Designing a nanobody against a Myxococcus Imm33-like protein

The target is an Imm33-like domain-containing protein from Myxococcus, and the chain shown may be just one domain of it.

Target sequence: MTLNEAQQSLCQRAGAEFSPLPAGTRVAVARNLRSGDMPIYGVRYVTQPGGVGWFFWAGEGELSTDVDFFQALHVEHLEEWCPLVLPYLALPPGWRFLTDGEVDDVWFDQATLDRPIS

Its site combines an aromatic patch (Tyr41, Tyr45, Phe55, Trp57, Phe69 and Phe70), an acidic loop stretch from Gly59 to Asp66, and the basic residues Arg96 and Arg115. The binder is a 124-residue nanobody.

Starting sequence: QVQLVESGGGLVQAGGSLKVSCAASGRTSSIDMMAWFRQAPGKEREFVSGIILDTLTLYADSVKGRFTISRDNTKNTVSLQMDSLKPEDTAVYYCAAARAIPLNPAPPEKYDYWGQGTQVTVSS

The predicted pose of the binder on its target:
């Protein structure tokens, strides 16, 4: 199954409109996303064109103590950081998920949709 | 609509401890991040600590190892335990909440809701 097919299938399972990210889009990743900690959390906020809408982080714990605790990452590099998030990338703004690679929970949250971060 | 009310401020001698708390009410399920800021006289309001939902915590370097943020889900309360207090920690401490996770937590303008503040005074 290709990544595109996996993303379409996930959106269909969730009852979500298929909303793929354009090439060159940036996403926000917490430094702990590389750690292997579980579960992985994701949330997609509404953004202006060129803005960062997706936020991904892992598990629980303490993030960096500096003010740059999430960093912008070009979506093309996300496979290196955390391939587990890739099937969820086409979920539209307002959607959230968590996954441990075996089981997931995927849901829509109206409050997330009502608060753009542009 | 979210309302934030701080409590627990006071006067303490250097080296002492104090706990400040923030009670949230209203549409609290719409909040992704809560944070503590502080403002000393003549200075800008600065980020102290934050918590994303109930999963991740963050501390400014100046307080790391001395302050502990925690959340009590049953009371919609976020607390900041402040140990090994120094005169430099003297400030009004503000609770803040953001509906969306900010990419940078430090700017106060990223936060949608604010409490009235509670005074913490550390005497030498």
């Amino acid at each position: 199954m290709t990544l595109n097919e996996a993303q379409q299938s996930l959106c269909q399972r969730a009852g979500a409109e298929f909303s793929p990210l354009p090439a060159g889009t940036r996403v926000a990743v917490a430094r702990n996303l590389r750690s292997g900690d579980m579960p992985i959390y994701g949330v997609r906020y509404v953004t202006q064109p060129g803005g960062v809408g997706w936020f991904f982080w892992a598990g629980e714990g303490e993030l960096s103590t500096d003010v740059d605790f999430f960093q912008a990452l070009h979506v093309e590099h996300l496979e290196e950081w955390c391939p587990l998030v890739l099937p969820y990338l086409a979920l539209p703004p307002g959607w959230r998920f968590l996954t441990d690679g075996e089981v997931d929970d995927v849901w829509f949250d109206q409050a997330t949709l009502d608060r753009p971060i542009s | 609509q979210v309302q934030l009310v701080e409590s627990g401020g006071g006067l303490v001698q250097a080296g002492g401890s104090l706990k400040v708390s923030c009670a949230a009410s209203g549409r609290t399920s719409s909040i992704d991040m809560m944070a503590w800021f502080r403002q000393a006289p003549g200075k800008e309001r600065e980020f102290v600590s934050g918590i994303i939902l109930d999963t991740l915590t963050l501390y400014a370097d100046s307080v790391k190892g001395r302050f502990t943020i925690s959340r009590d889900n049953t009371k919609n309360t976020v607390s900041l335990q402040m140990d090994s207090l120094k005169p430099e920690d003297t400030a009004v401490y503000y609770c803040a909440a953001a509906r969306a996770i900010p990419l940078n937590p430090a700017p106060p303008e990223k936060y949608d809701y604010w409490g009235q503040g509670t005074q913490v005074t550390v005497s030498s």

Numbering runs sequentially along each chain and follows no antibody scheme. Every structure and outcome here is predicted, and none is measured. Each mutant is built on the best design so far, called the parent, and compared with it. All changes are in the binder.

What does D32W/T55H/L103K do to the starting design? It brings a large predicted loss, with no reliable bound structure. In the parent, Asp32 forms a salt bridge with target Arg96, Thr55 hydrogen-bonds to target Trp57, and Leu103 rests against target Phe55 and Phe70. Losing the charge pair or pushing a charged lysine against those rings could each be costly.

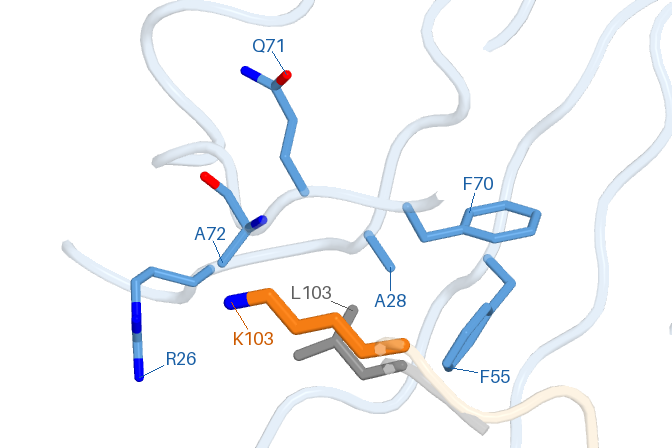
L103K is overlaid on the parent's pose near target Phe55 and Phe70, with the old side chain gray, the new one orange and target residues blue. Each close-up shows one of several predicted models, with close polar atoms joined by dashes; only those that persist from model to model count as bonds in the text.

How does T55E/P102I/N104D fare? Predicted affinity decreases sharply, and the binder cannot be placed with confidence. Of the original residues, Thr55 is the most engaged, meeting target Tyr41 and Trp57; Pro102 only grazes the site and Asn104 has no lasting contact. Glutamate may be unwelcome near target Glu60, or removing proline may loosen CDR3.

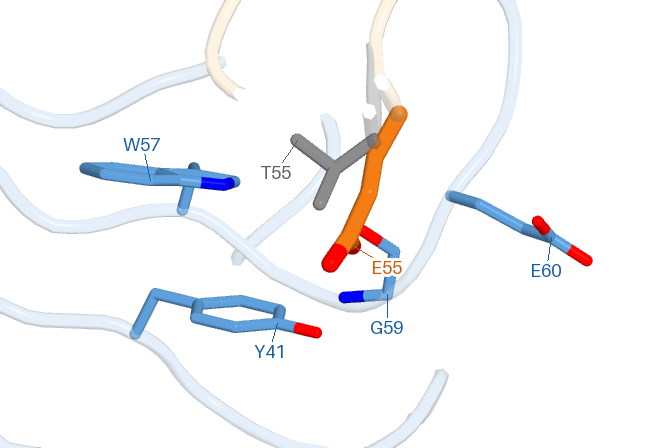
T55E is superimposed on the parent's pose beside target Tyr41, Trp57 and Glu60.

What follows from L56F/P102R/D112W? A large predicted loss follows, and the binding geometry is uncertain. The parent's Leu56 fits between target Trp57 and Leu63, where a rigid phenyl ring may be too bulky. The binder also loses Pro102 again, so the cause stays open.

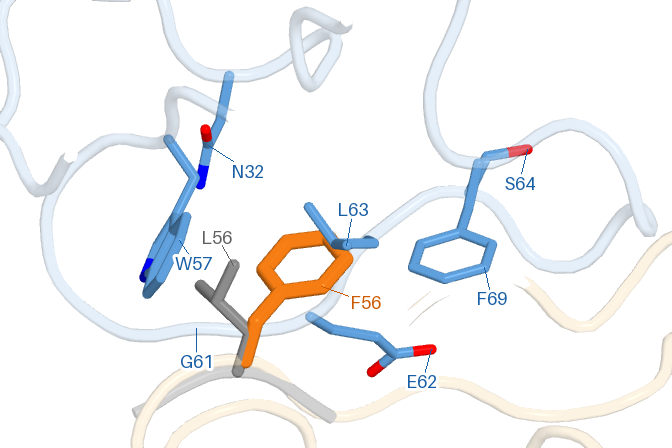
L56F is drawn on the parent's pose among target Asn32, Trp57 and Leu63.

What is the effect of M34I/T57I/P107Y? Predicted affinity decreases. Binder Thr57 makes main-chain hydrogen bonds with the backbone of target Gly61 and Leu63, whereas isoleucine only brushes them. A side chain may thus matter through the way it positions its backbone. Binder positions 34 and 107 have no steady contact before or after, though indirect effects are possible.

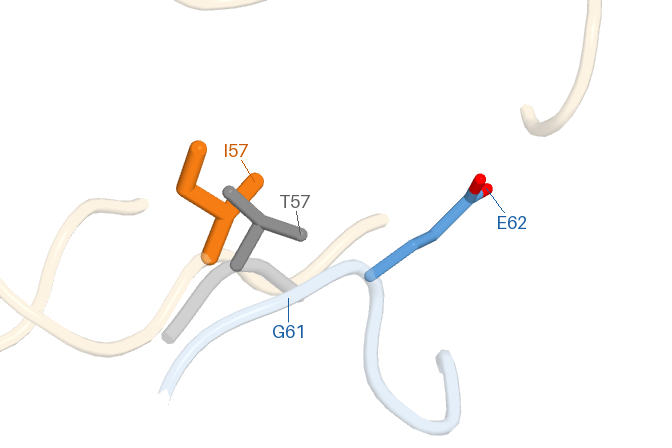
T57I appears beside target Gly61 and Glu62.

How does I52T/L56V/K110R compare with the parent? It shows a large predicted loss and no dependable pose. Binder Ile52 lies against target Trp57, Phe69 and Phe70, and binder Leu56 also covers that tryptophan. Threonine and valine are both smaller, and threonine is polar, so together they probably leave the aromatic patch poorly covered.

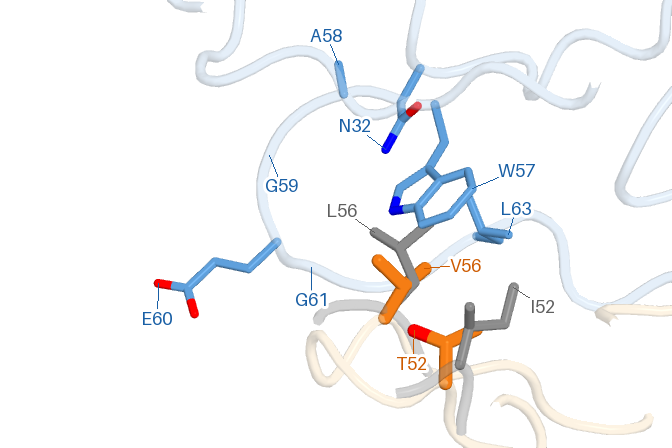
L56V and I52T are placed on the parent's pose near target Trp57, Gly61 and Leu63.

What happens with R27I/L58I/L103Y? Predicted affinity decreases greatly. Binder Tyr103 keeps leucine's contacts, reaches target Ala28 and Gln71, and adds a backbone hydrogen bond with target Phe69. Isoleucine at binder position 58 loses target Thr65, while position 27 stays out of contact. These contacts do not explain so large a loss, and they show that touching more of the target need not help.

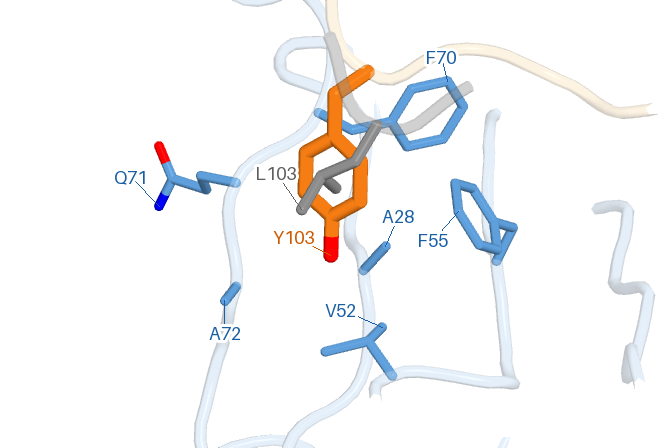
L103Y is shown with target Ala28, Phe55, Phe70 and Gln71.

Where does A100I/N104I/D112Q lead? It leads to a large predicted loss, without a trustworthy model of the complex. Only Ala100 among the replaced residues has steady contacts in the parent, with target Tyr45 and Arg115. A branched isoleucine may crowd that spot and displace the neighbouring binder residue, Ile101.

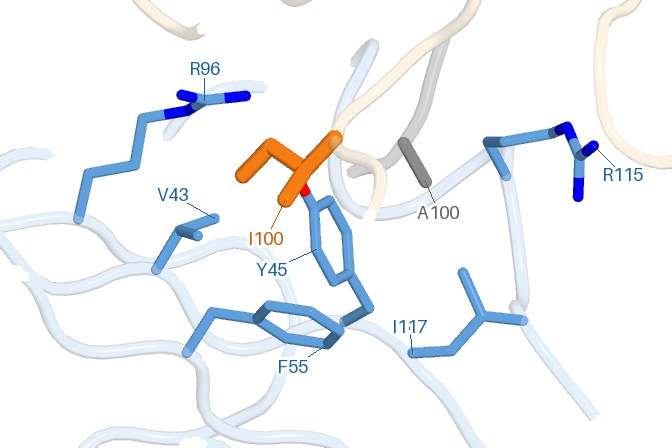
A100I is overlaid on the parent's pose near target Tyr45, Arg96 and Arg115.

What comes of D32Y/T57R/P105R? The predicted loss is large, and no clear pose emerges. The binder gives up the Asp32 salt bridge to target Arg96, alters the backbone-pairing Thr57, and replaces Pro105, which sits against target Phe69. Each change disturbs a different part of the interface, so none can be singled out.

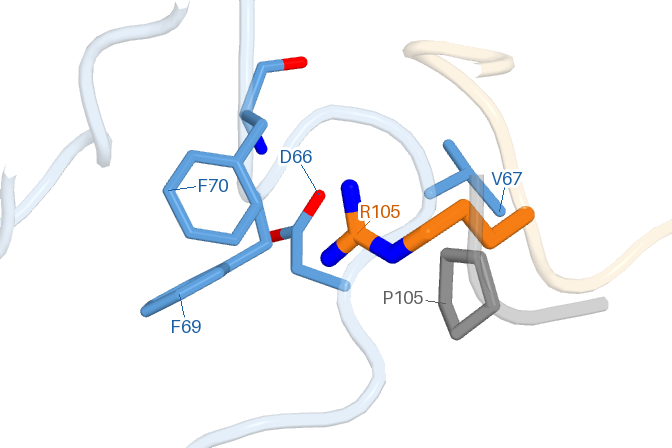
P105R is shown near target Asp66, Phe69 and Phe70.

How does the binder respond to L56T/A100S/L103Y? Its predicted affinity decreases steeply. Binder Thr56 gains hydrogen bonds to target Trp57, Ala58 and Gly59 but loses leucine's packing against target Leu63. Binder Ser100 no longer meets target Arg115, Tyr103 spreads out as before, and Thr57 loses its backbone bond to target Gly61. New hydrogen bonds must repay the cost of shedding water, and these may not make up for what is lost.

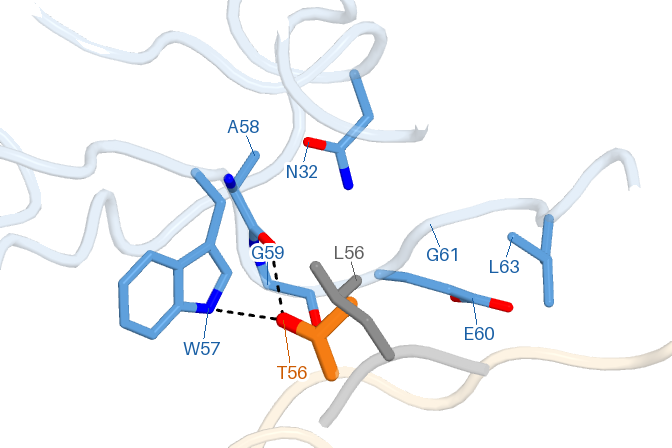
L56T sits among target Trp57, Ala58, Gly59 and Leu63.

What does I52L/A100Q/I101V yield? It yields a large predicted loss. Binder Gln100 adds hydrogen bonds to the backbone of target Arg115 and Pro116. However, leucine at 52 loses target Phe69 and Phe70, and valine at 101 loses target Trp57. Thinner coverage of the aromatic patch is a plausible cause; leucine matches isoleucine in size but not in shape.

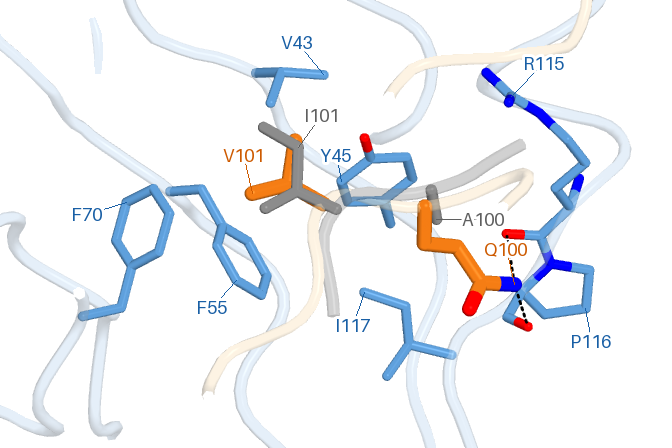
I101V and A100Q appear with target Tyr45, Phe55, Phe70 and Arg115.

What about L53I/Y59E/I101V? Predicted affinity is essentially unchanged, and the parent stays. Binder Ile53 adds contact with target Tyr41. Binder Glu59 pairs its backbone with target Leu63 and Thr65 but approaches the like charge of target Glu62. Binder Val101 keeps target Trp57 this time, while losing its packing against target Tyr45. Valine seems tolerable in this setting, although gains and losses may be cancelling.

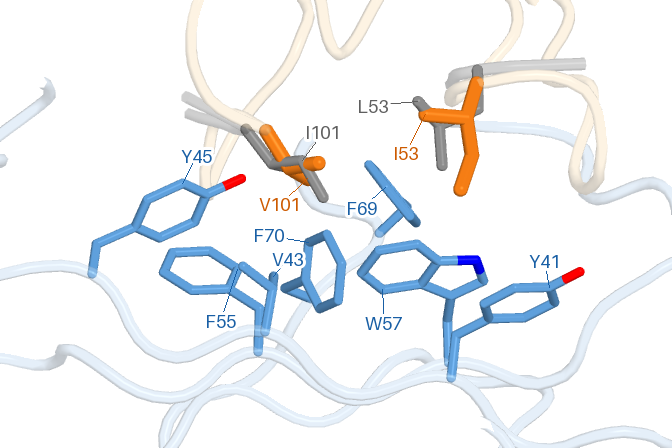
I101V and L53I are drawn with target Tyr41, Tyr45, Phe55 and Trp57.

How does M34I/D54G/K110L turn out? The result is a predicted loss. None of these positions holds a steady contact in either design, and elsewhere binder Leu56 merely loses touch with target Gly61. The contacts offer little explanation.

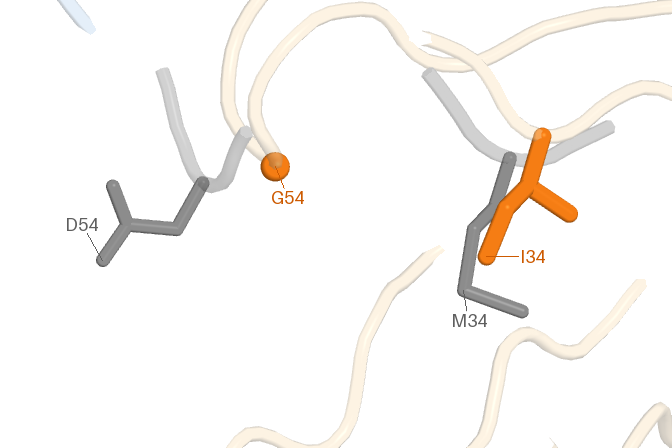
D54G and M34I are shown with no target residue near enough to draw.

What results from L56I/Y59D/N104D? Predicted affinity increases, and this mutant becomes the parent. Binder Ile56 keeps target Trp57, Glu60 and Leu63 while trading Gly61 for Gly59, which binder Thr55 now touches too. Binder Asp59 replaces tyrosine's packing against target Glu62 with a backbone hydrogen bond to target Leu63, despite the nearby negative charge. Binder position 104 remains unengaged. A better fit along the target's loop may be responsible, but no single change can claim the gain.

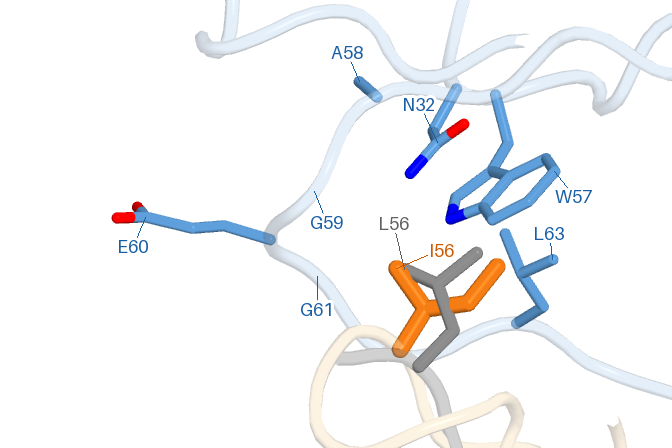
L56I is shown among target Trp57, Gly59, Glu60 and Leu63.

What does D54G/T55G/I56L do to this parent? It gives a predicted gain, and all three changes are carried forward. Binder Gly55 gives up threonine's hydrogen bond to target Trp57, and both glycines only skim the surface. The backbone of binder Leu53 now bonds to that tryptophan, and the restored Leu56 contacts target Asn32, Trp57, Gly61 and Leu63, although binder Asp59 loses its backbone bond. Glycine's flexibility may let CDR2 settle differently. D54G also appears in an earlier predicted loss, so it is no guarantee of a gain.

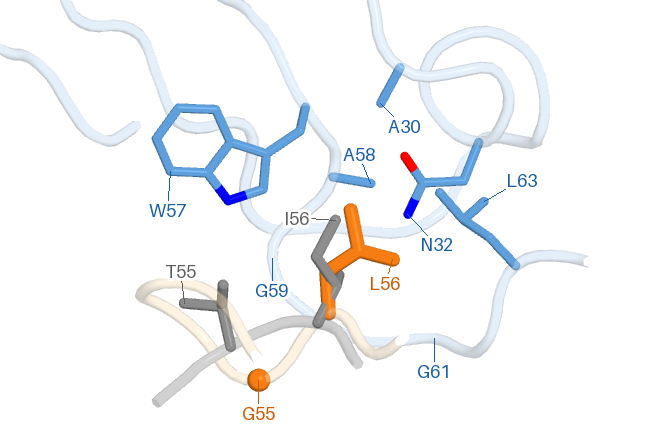
I56L and T55G appear with target Asn32, Trp57, Gly61 and Leu63.

How does T57L/I101N/D104G perform? Predicted affinity decreases sharply, leaving no credible pose. The parent's Ile101 nestles against target Phe55, Trp57 and Phe70, a poor setting for polar asparagine. Replacing binder Thr57 may also upset the backbone pairing with the target's loop.

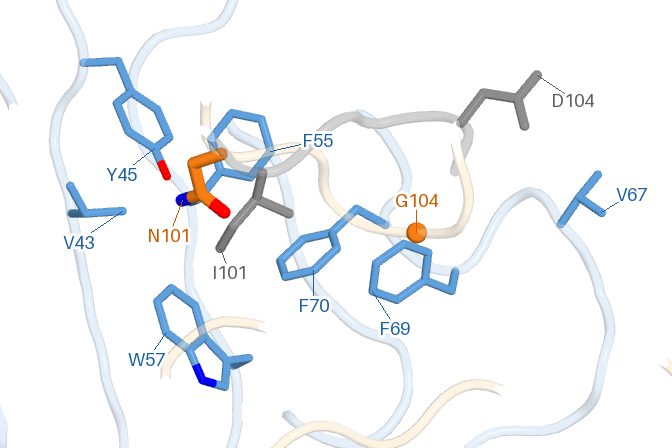
I101N and D104G are superimposed on the parent's pose near target Tyr45, Phe55, Trp57 and Phe70.

What is the outcome of L53V/D59Y/D104T? It is a predicted loss. Binder Val53 swaps packing on target Tyr41 for Trp57, binder Tyr59 meets target Glu62 and forms backbone bonds with target Leu63 and Thr65, and binder Thr104 reaches target Asp68. Meanwhile, the parent's salt bridge from Asp112 to target Arg115 disappears. That may contribute, but the contacts give no clear account.

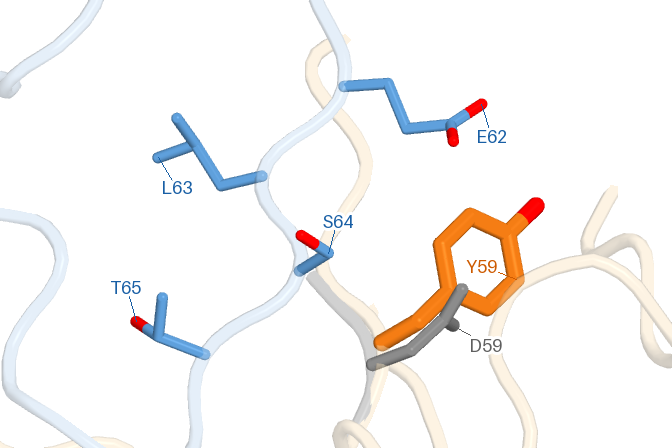
D59Y lies alongside target Glu62, Leu63, Ser64 and Thr65.

What does G55D/L58M/D112N bring? A large loss is predicted, with the binder's placement unresolved. Aspartate at 55 adds bulk and negative charge near target Glu60, methionine replaces a leucine resting on target Phe69, and neutral asparagine cannot keep the salt bridge to target Arg115. Any of these could matter.

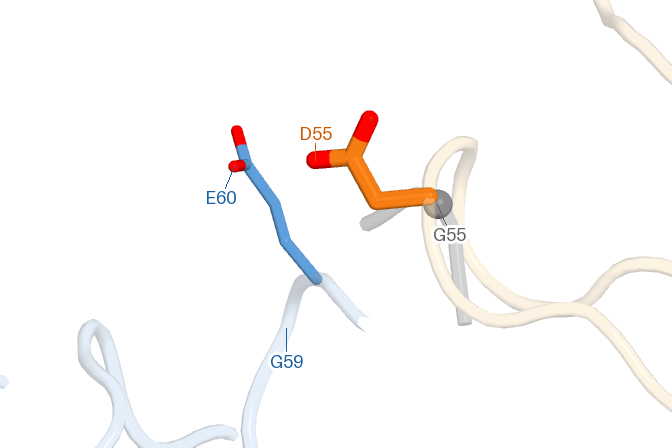
G55D is drawn on the parent's pose beside target Gly59 and Glu60.

How does G54Y/L56A/D104V affect the design? Predicted affinity decreases greatly. Binder Tyr54 gains packing against target Tyr41 and Trp107, and binder Val104 hardly reaches target Asp68. Alanine at 56 keeps only target Leu63, losing Asn32, Trp57 and Gly61. The added ring probably cannot compensate for the space leucine leaves, and it may also restrict the glycine turn.

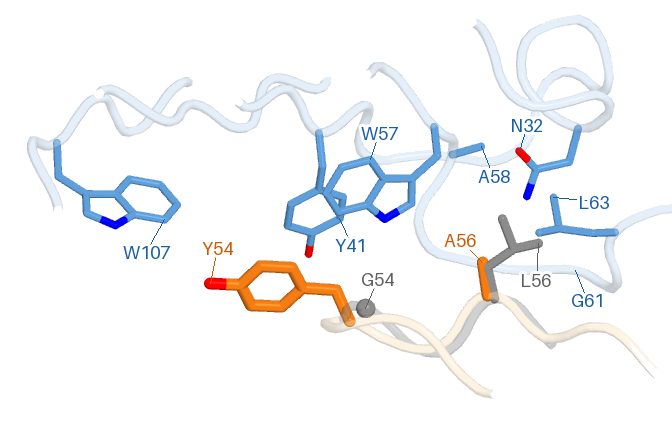
L56A and G54Y are shown with target Tyr41, Trp57, Leu63 and Trp107.

The best design overall is the mutant made by D54G/T55G/I56L. It differs from the start by D54G/T55G/Y59D/N104D, with position 56 back at leucine. It shows a large predicted gain over the starting design, and its interface is modelled with confidence.

Final sequence: QVQLVESGGGLVQAGGSLKVSCAASGRTSSIDMMAWFRQAPGKEREFVSGIILGGLTLDADSVKGRFTISRDNTKNTVSLQMDSLKPEDTAVYYCAAARAIPLDPAPPEKYDYWGQGTQVTVSS

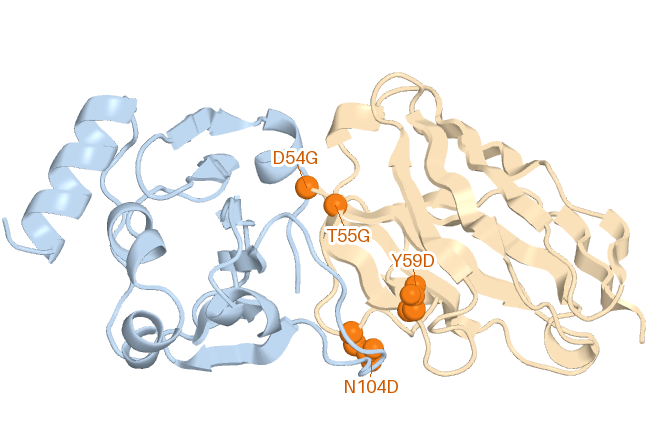
The whole final complex is shown with the target pale blue, the binder pale orange and side chains that differ from the start as orange spheres.

The predictions favor a binder that covers the target's aromatic patch with well-fitted aliphatic side chains: isoleucine at 52, leucine or isoleucine at 56, isoleucine at 101 (with valine tolerated in one setting) and leucine at 103. Binder Met33, Leu58 and Pro105 support these by packing against target Phe69, and a small Ala100 fits beside target Tyr45. Along the target's acidic loop, the favored binder pairs its backbone through Thr57 and carries glycines at 54 and 55 together with aspartate at 59. Binder Asp32 and Asp112 pair with target Arg96 and Arg115, respectively.

The predictions disfavor mutants that shrink binder position 56, put polar or charged groups at 52, 101 or 103, add acid at 55 or bulk at 100, or replace Thr57, Pro102 or the salt-bridging aspartates. Because the changes always come in groups, each preference is an inference. The broad pattern is that extra contacts elsewhere do little for predicted affinity when coverage of the aromatic patch is sacrificed.